User: The target is the bacterial toxin CcdB: MRQFDVHRNLGTTRAGYPYLIVLQSSLFRESDRRVVIPLARTARRSPGNGQLHPVFEIEGQSCSLMTLDLLTVPTDRLGPLVTNLAAESDAIIAAVDWMMNRGFG

The starting nanobody, numbered sequentially along its chain, is: EVKLVESGGGLVQPGGSLRLSCAASGSTFSFKAAGWYRQTPGKQRDLVADIIDDGDAVYGDSVKGRFTISRDNTKNTVYLQMNSLKPEDTAVYYCYGISPDHTEYWGQGTQVTVSS

Predicted complex (target, then binder):
Amino acid sequence: MRQFDVHRNLGTTRAGYPYLIVLQSSLFRESDRRVVIPLARTARRSPGNGQLHPVFEIEGQSCSLMTLDLLTVPTDRLGPLVTNLAAESDAIIAAVDWMMNRGFG
Amino acid sequence: EVKLVESGGGLVQPGGSLRLSCAASGSTFSFKAAGWYRQTPGKQRDLVADIIDDGDAVYGDSVKGRFTISRDNTKNTVYLQMNSLKPEDTAVYYCYGISPDHTEYWGQGTQVTVSS
Repeated sequence: MRQFDVHRNLGTTRAGYPYLIVLQSSLFRESDRRVVIPLARTARRSPGNGQLHPVFEIEGQSCSLMTLDLLTVPTDRLGPLVTNLAAESDAIIAAVDWMMNRGFG
Repeated sequence: EVKLVESGGGLVQPGGSLRLSCAASGSTFSFKAAGWYRQTPGKQRDLVADIIDDGDAVYGDSVKGRFTISRDNTKNTVYLQMNSLKPEDTAVYYCYGISPDHTEYWGQGTQVTVSS
């Protein structure tokens, strides 16, 4: 399991968020939990801030990174691997940074 | 080889009911998750319902309260009871299952048509 792996969501939110992207470094792969951000189909969610909620193509569909919905899930709630978005890592990290650092006050 | 076989589709009038079944053959394991997607021509597959190994079930917004998913652990079979059917429920319904090792299995689909 690698950082930026995109898995099908087998958790309780899977109806609204079909995918989860792993933020957790592979250094913590022995944990039974994973830090993830859910991905929603863009047509169903209009997040309004492209830097905080970047859009990626997954299985031919535009999906928004729902950064404010970041959560931990048990590893057995990560379904089959779909793709890896390491090539988009700058946008993903920037969204997390925006959420955590640039809005504090 | 694991094979998913759907049954129970067909033509029904609005307000009617159908029960879909999805049976796994050749499986030596219980599925971690199993359920149904549906697809209309020219559109992506939408989640209808699924049920995971702890019994937790989720439903798509358009079918909540009308559809019920259930699982028979002894037969490795998943059922979808579809009540109060509407014309917009017309689609090909695909069964799927996810093994404990995260292998994804899909059936060939069964047509459900809701029409007067």

Advisor: Every structure and change in binding here is a prediction, not a measurement.

User: In the first round, is the binder's D56N variant likely to gain or lose affinity?

Advisor: Likely neither; predicted affinity holds. N56 keeps the backbone hydrogen bond to target R14 but gives up the salt bridge. The pose shifts and other contacts change, which may offset that loss. The parent sequence keeps D56.

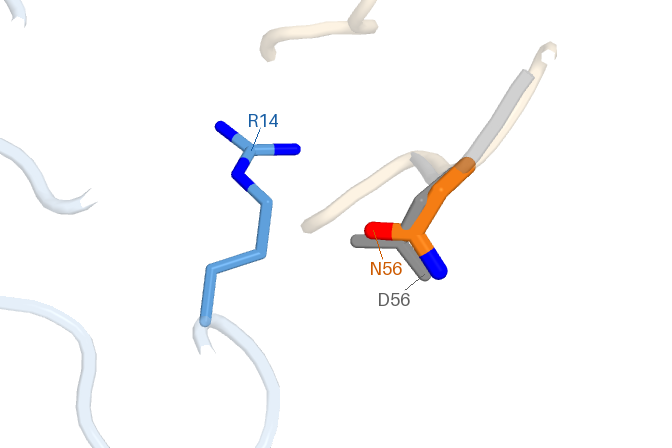
D56N beside target R14, with the old binder laid onto the new pose, the old side chain gray, the new one orange and target residues blue. Here and below, any dashes link polar atoms that lie close in one sampled model; only those that persist from model to model count as bonds in the text.

User: Should A33D bind worse than the parent sequence?

Advisor: Yes, it is predicted to bind worse. A33, in CDR1, only grazes target L10, and the variant cannot be placed reliably. A charge beside that leucine is probably costly, so A33 stays.

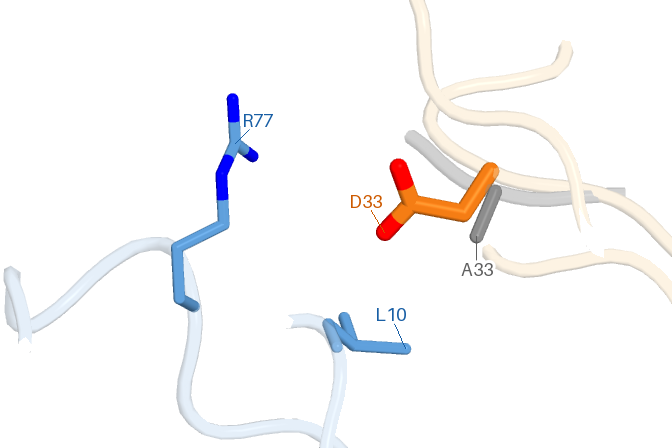
A33D laid onto the earlier pose, near target L10 and R77.

User: Tighter or looser binding after D50Q/I52W/D54Y?

Advisor: Looser, by prediction. In the parent's CDR2, D50 forms a salt bridge with target R14, while I52 rests against target R77 and D54 pairs with its charge. The variant has no dependable pose. Losing two acids or adding bulky rings could be responsible, and all three substitutions are dropped.

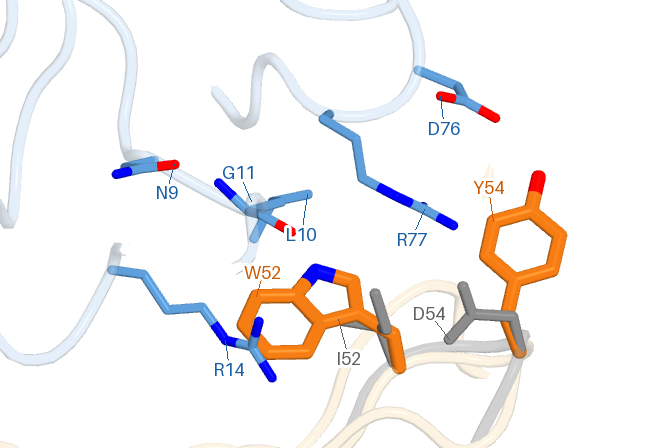
I52W and D54Y laid onto the earlier pose, near target L10, R14, D76 and R77.

User: Is I98Y likely to gain or lose affinity?

Advisor: It is expected to lose affinity. I98, in CDR3, sits against target P80, a natural nonpolar pairing. The tyrosine's contacts are uncertain, but its larger ring may fit poorly. I98 remains.

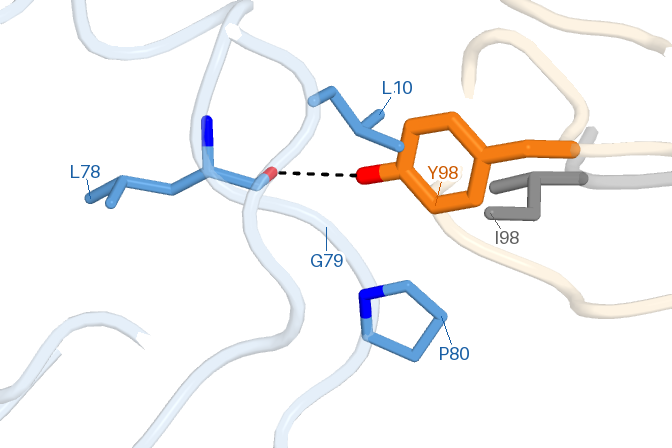
I98Y near target L10, L78, G79 and P80.

User: Would D53T/D56T/E104I bind worse than the parent sequence?

Advisor: Yes, computed binding is weaker. Binder D53, D56 and E104 form salt bridges with target R77, R14 and R8, respectively. No trustworthy pose emerges without them. Removing so much complementary charge is a plausible cause, though no single substitution can be blamed. The parent sequence stands.

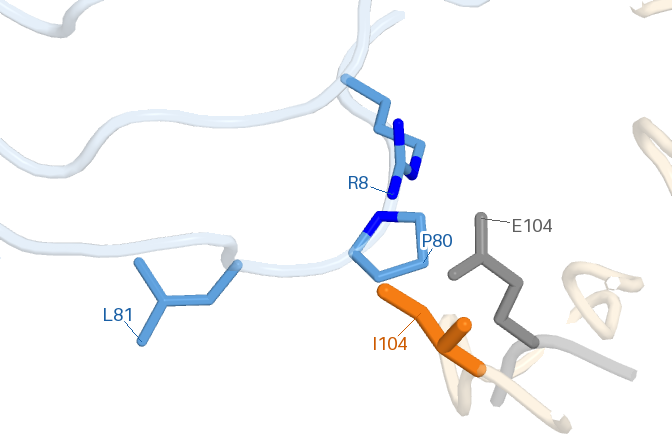
E104I near target R8, P80 and L81.

User: Tighter or looser after I52D?

Advisor: Looser in the prediction, with no reliable placement. Although target arginines lie nearby, aspartate probably cannot replace the nonpolar surface that I52 lays against target R77. I52 stays.

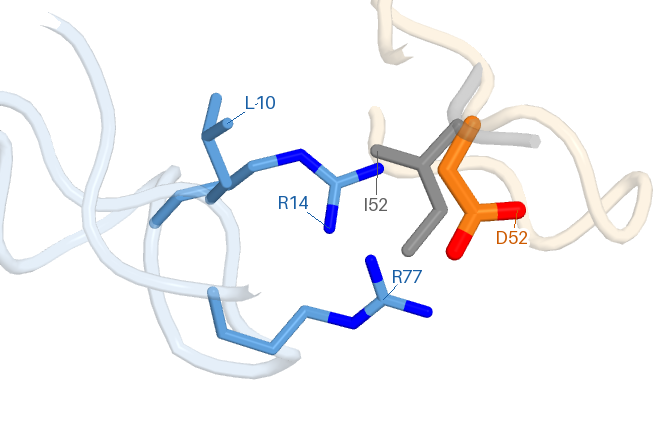
I52D laid onto the earlier pose, near target L10, R14 and R77.

User: Assess whether G55S/V58A/H102N gains or loses affinity.

Advisor: It is predicted to gain affinity. S55, like the glycine, makes no lasting contact. A58 still touches target R14 but leaves target A15. N102 preserves the histidine's hydrogen bonds to the target backbone at L78 and G79, and its packing against target G79 and P80.

Elsewhere, binder I52 moves from target R77 to L10 and R14, binder D54 loses its salt bridge, and binder K32 eases off target L10. These contacts do not clearly explain the gain or single out a substitution. All three enter the parent sequence.

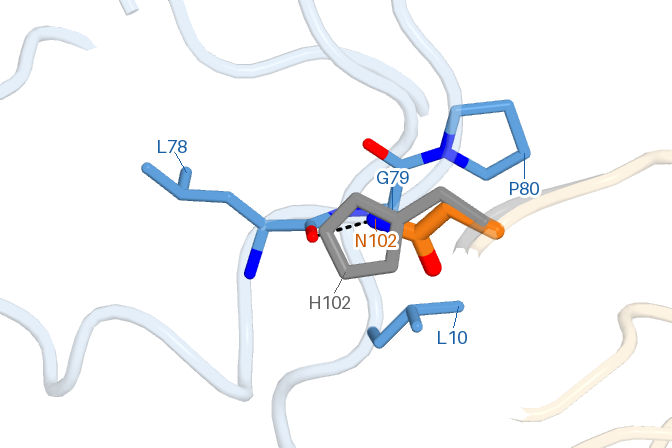
H102N near target L10, L78, G79 and P80.

User: Should I52E bind worse than this new parent sequence?

Advisor: Yes, it is predicted to bind far worse, and its pose is unresolved. I52 now lies against target L10 and R14. As with aspartate, the likely problem is a charge where nonpolar packing is needed. I52 is retained.

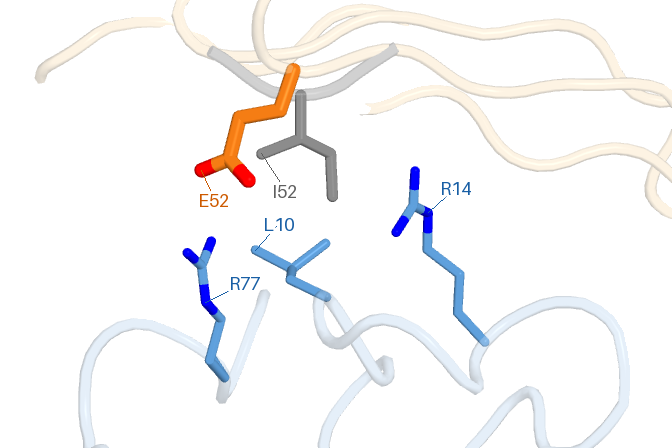
I52E laid onto the earlier pose, near target L10, R14 and R77.

User: Tighter or looser after N102I?

Advisor: Looser, as modelled. Isoleucine still meets target G79 and P80, but its side chain cannot hydrogen-bond to the target backbone at L78 and G79. That loss probably matters, and binder K32 also comes close to the like-charged target R77. N102 stays.

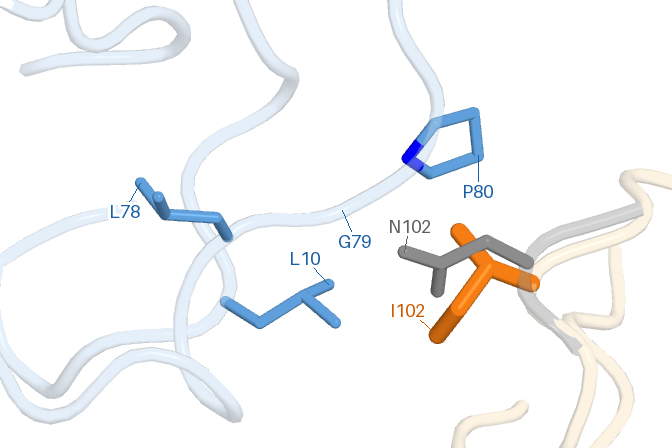
N102I near target L10, L78, G79 and P80.

User: Is A58D likely to raise or lower affinity?

Advisor: It lowers predicted affinity. D58 touches target A15 and hydrogen-bonds to its backbone, but alanine's packing against target R14 disappears. The new bond may not repay the cost of stripping water from a carboxylate. A58 remains.

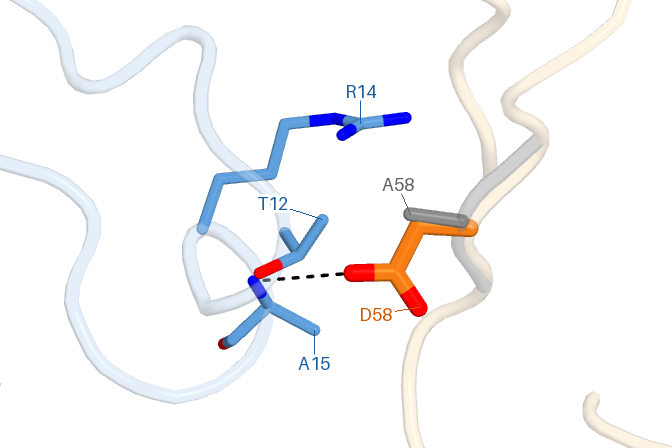
A58D near target T12, R14 and A15.

User: Would I52V bind worse than the parent sequence?

Advisor: No, it is expected to bind better. Valine keeps the contact with target R14 and gives up the one with target L10. It preserves the position's nonpolar character, though the contacts alone do not explain the gain. V52 is carried forward.

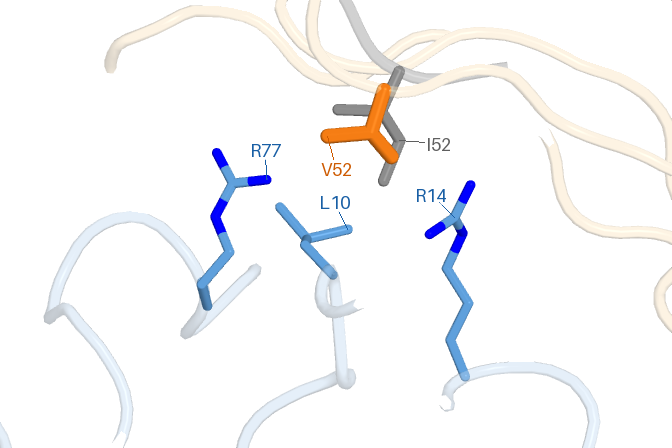
I52V near target L10, R14 and R77.

User: Tighter or looser after V52L/A57M?

Advisor: Neither, really, in the prediction. L52 leans on target R14 as valine does, and M57, like alanine, hardly reaches it. Binder D54 regains its salt bridge with target R77 without evident net benefit. The parent sequence is unchanged.

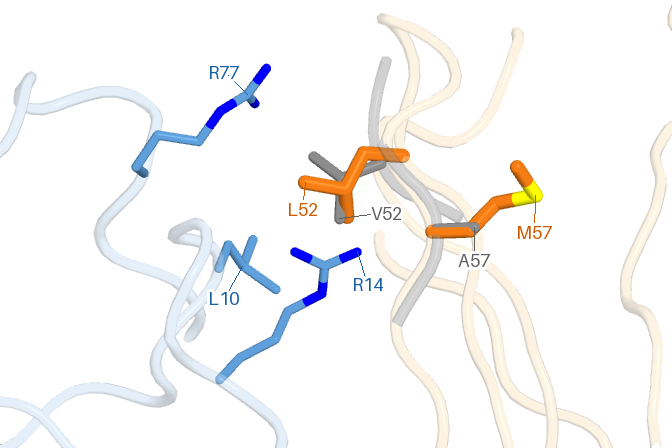
V52L/A57M near target L10, R14 and R77.

User: Does K32Q/A58I stand to gain or lose affinity?

Advisor: It is computed to lose affinity. Q32 hydrogen-bonds to the backbone of target D76, which the lysine only brushes, and I58 reaches target A15 as well as R14. However, binder framework residues Q44, D46 and L47 lose their contacts with target Q61, R41 and A15. Those losses may outweigh the gains, and neither substitution is kept.

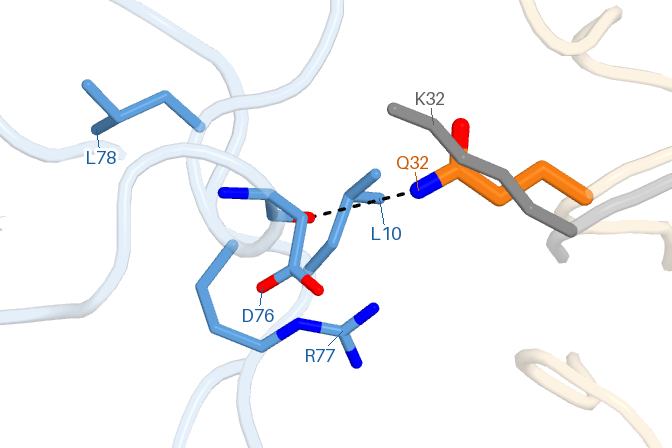
K32Q near target L10, D76, R77 and L78.

User: Should D50N/A57G/Y59F bind worse than the parent sequence?

Advisor: Yes, far worse by prediction, with no credible pose. Binder A57 and Y59 only skim the target, whereas D50 packs against target R14 and pairs with its charge. Losing that salt bridge is the likeliest cause, although this round does not isolate it and glycine could also loosen the loop. None is adopted.

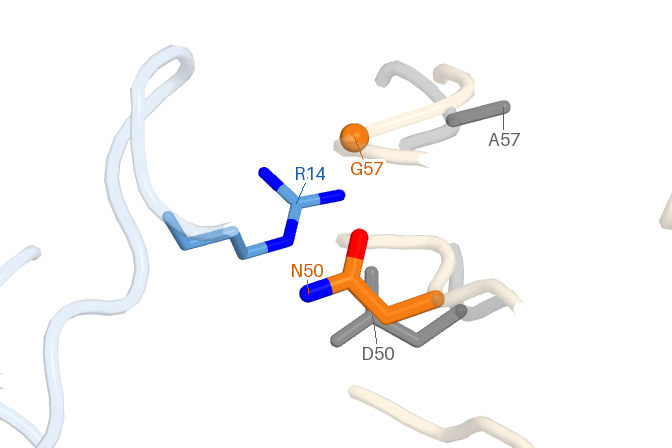
D50N and A57G laid onto the earlier pose, near target R14.

User: Tighter or looser after A33L/A57E?

Advisor: Tighter, as modelled. L33 grazes target L10, as alanine does, and now target R14 too, while E57 remains at the fringe of that arginine. Elsewhere, binder D56 gains packing against target T12, and binder Y96 gains a hydrogen bond to target R8. The benefit may therefore be indirect, and neither substitution earns the credit alone. Both join the parent sequence.

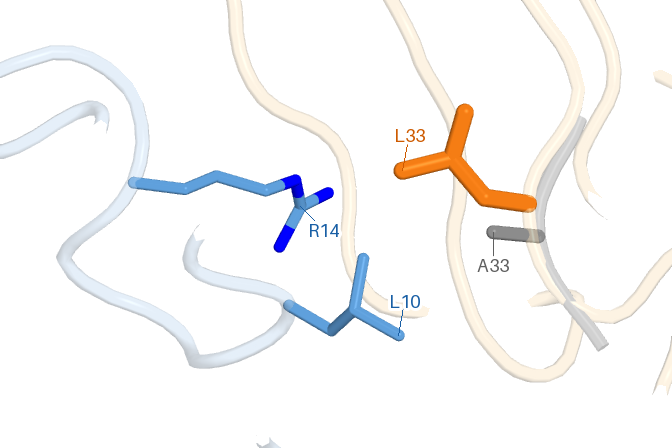
A33L near target L10 and R14.

User: Is Y96W likely to gain or lose affinity?

Advisor: It is predicted to lose affinity. Tryptophan rests against target R8 but lacks the tyrosine's hydrogen bond to it, suggesting that the polar contact is worth more than a larger ring. Y96 stays.

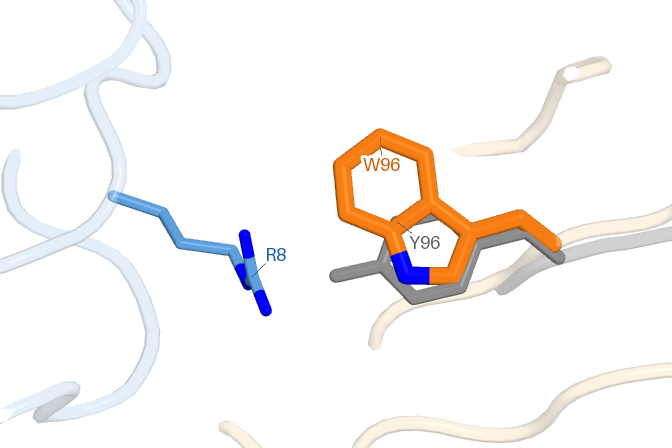
Y96W beside target R8.

User: Which design is best overall, and what does this target want from a binder?

Advisor: The best carries A33L/I52V/G55S/A57E/V58A/H102N. It is predicted to bind far better than the starting nanobody, with a confidently modelled interface.

Its sequence is: EVKLVESGGGLVQPGGSLRLSCAASGSTFSFKLAGWYRQTPGKQRDLVADIVDDSDEAYGDSVKGRFTISRDNTKNTVYLQMNSLKPEDTAVYYCYGISPDNTEYWGQGTQVTVSS

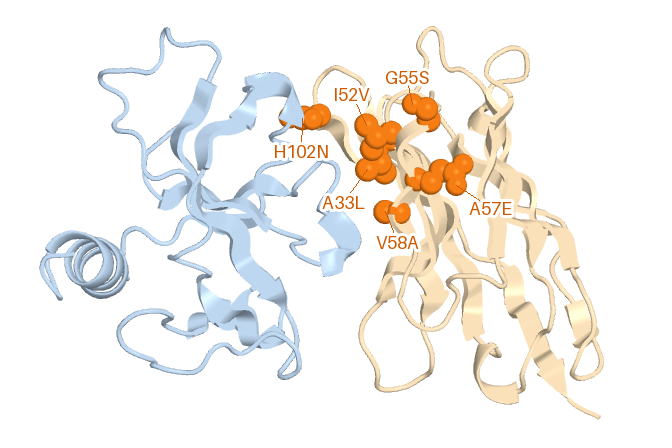
The whole final complex, with the target pale blue, the binder pale orange and side chains that differ from the start as orange spheres.

The predictions favor acidic side chains facing the target's arginines: binder D50 and D56 at target R14, binder D53 at target R77, and binder E104 at target R8. Around these, they favor modest nonpolar residues, with binder V52 and A58 against target R14 and binder I98 against target P80. They also favor hydrogen-bonding side chains at binder N102, for the target backbone at L78 and G79, and at binder Y96, for target R8. Binder K32, Q44 and L47 extend the interface to target L10, Q61 and A15, and the binder's L33 and E57 are favored as a pair.

The predictions argue against acids at binder positions 33, 52 and 58, larger rings at 96 and 98, a nonpolar side chain at 102, and combinations that remove D50 or several salt-bridging acids at once. Even on this arginine-rich surface, negative charge appears to help only where it is well placed.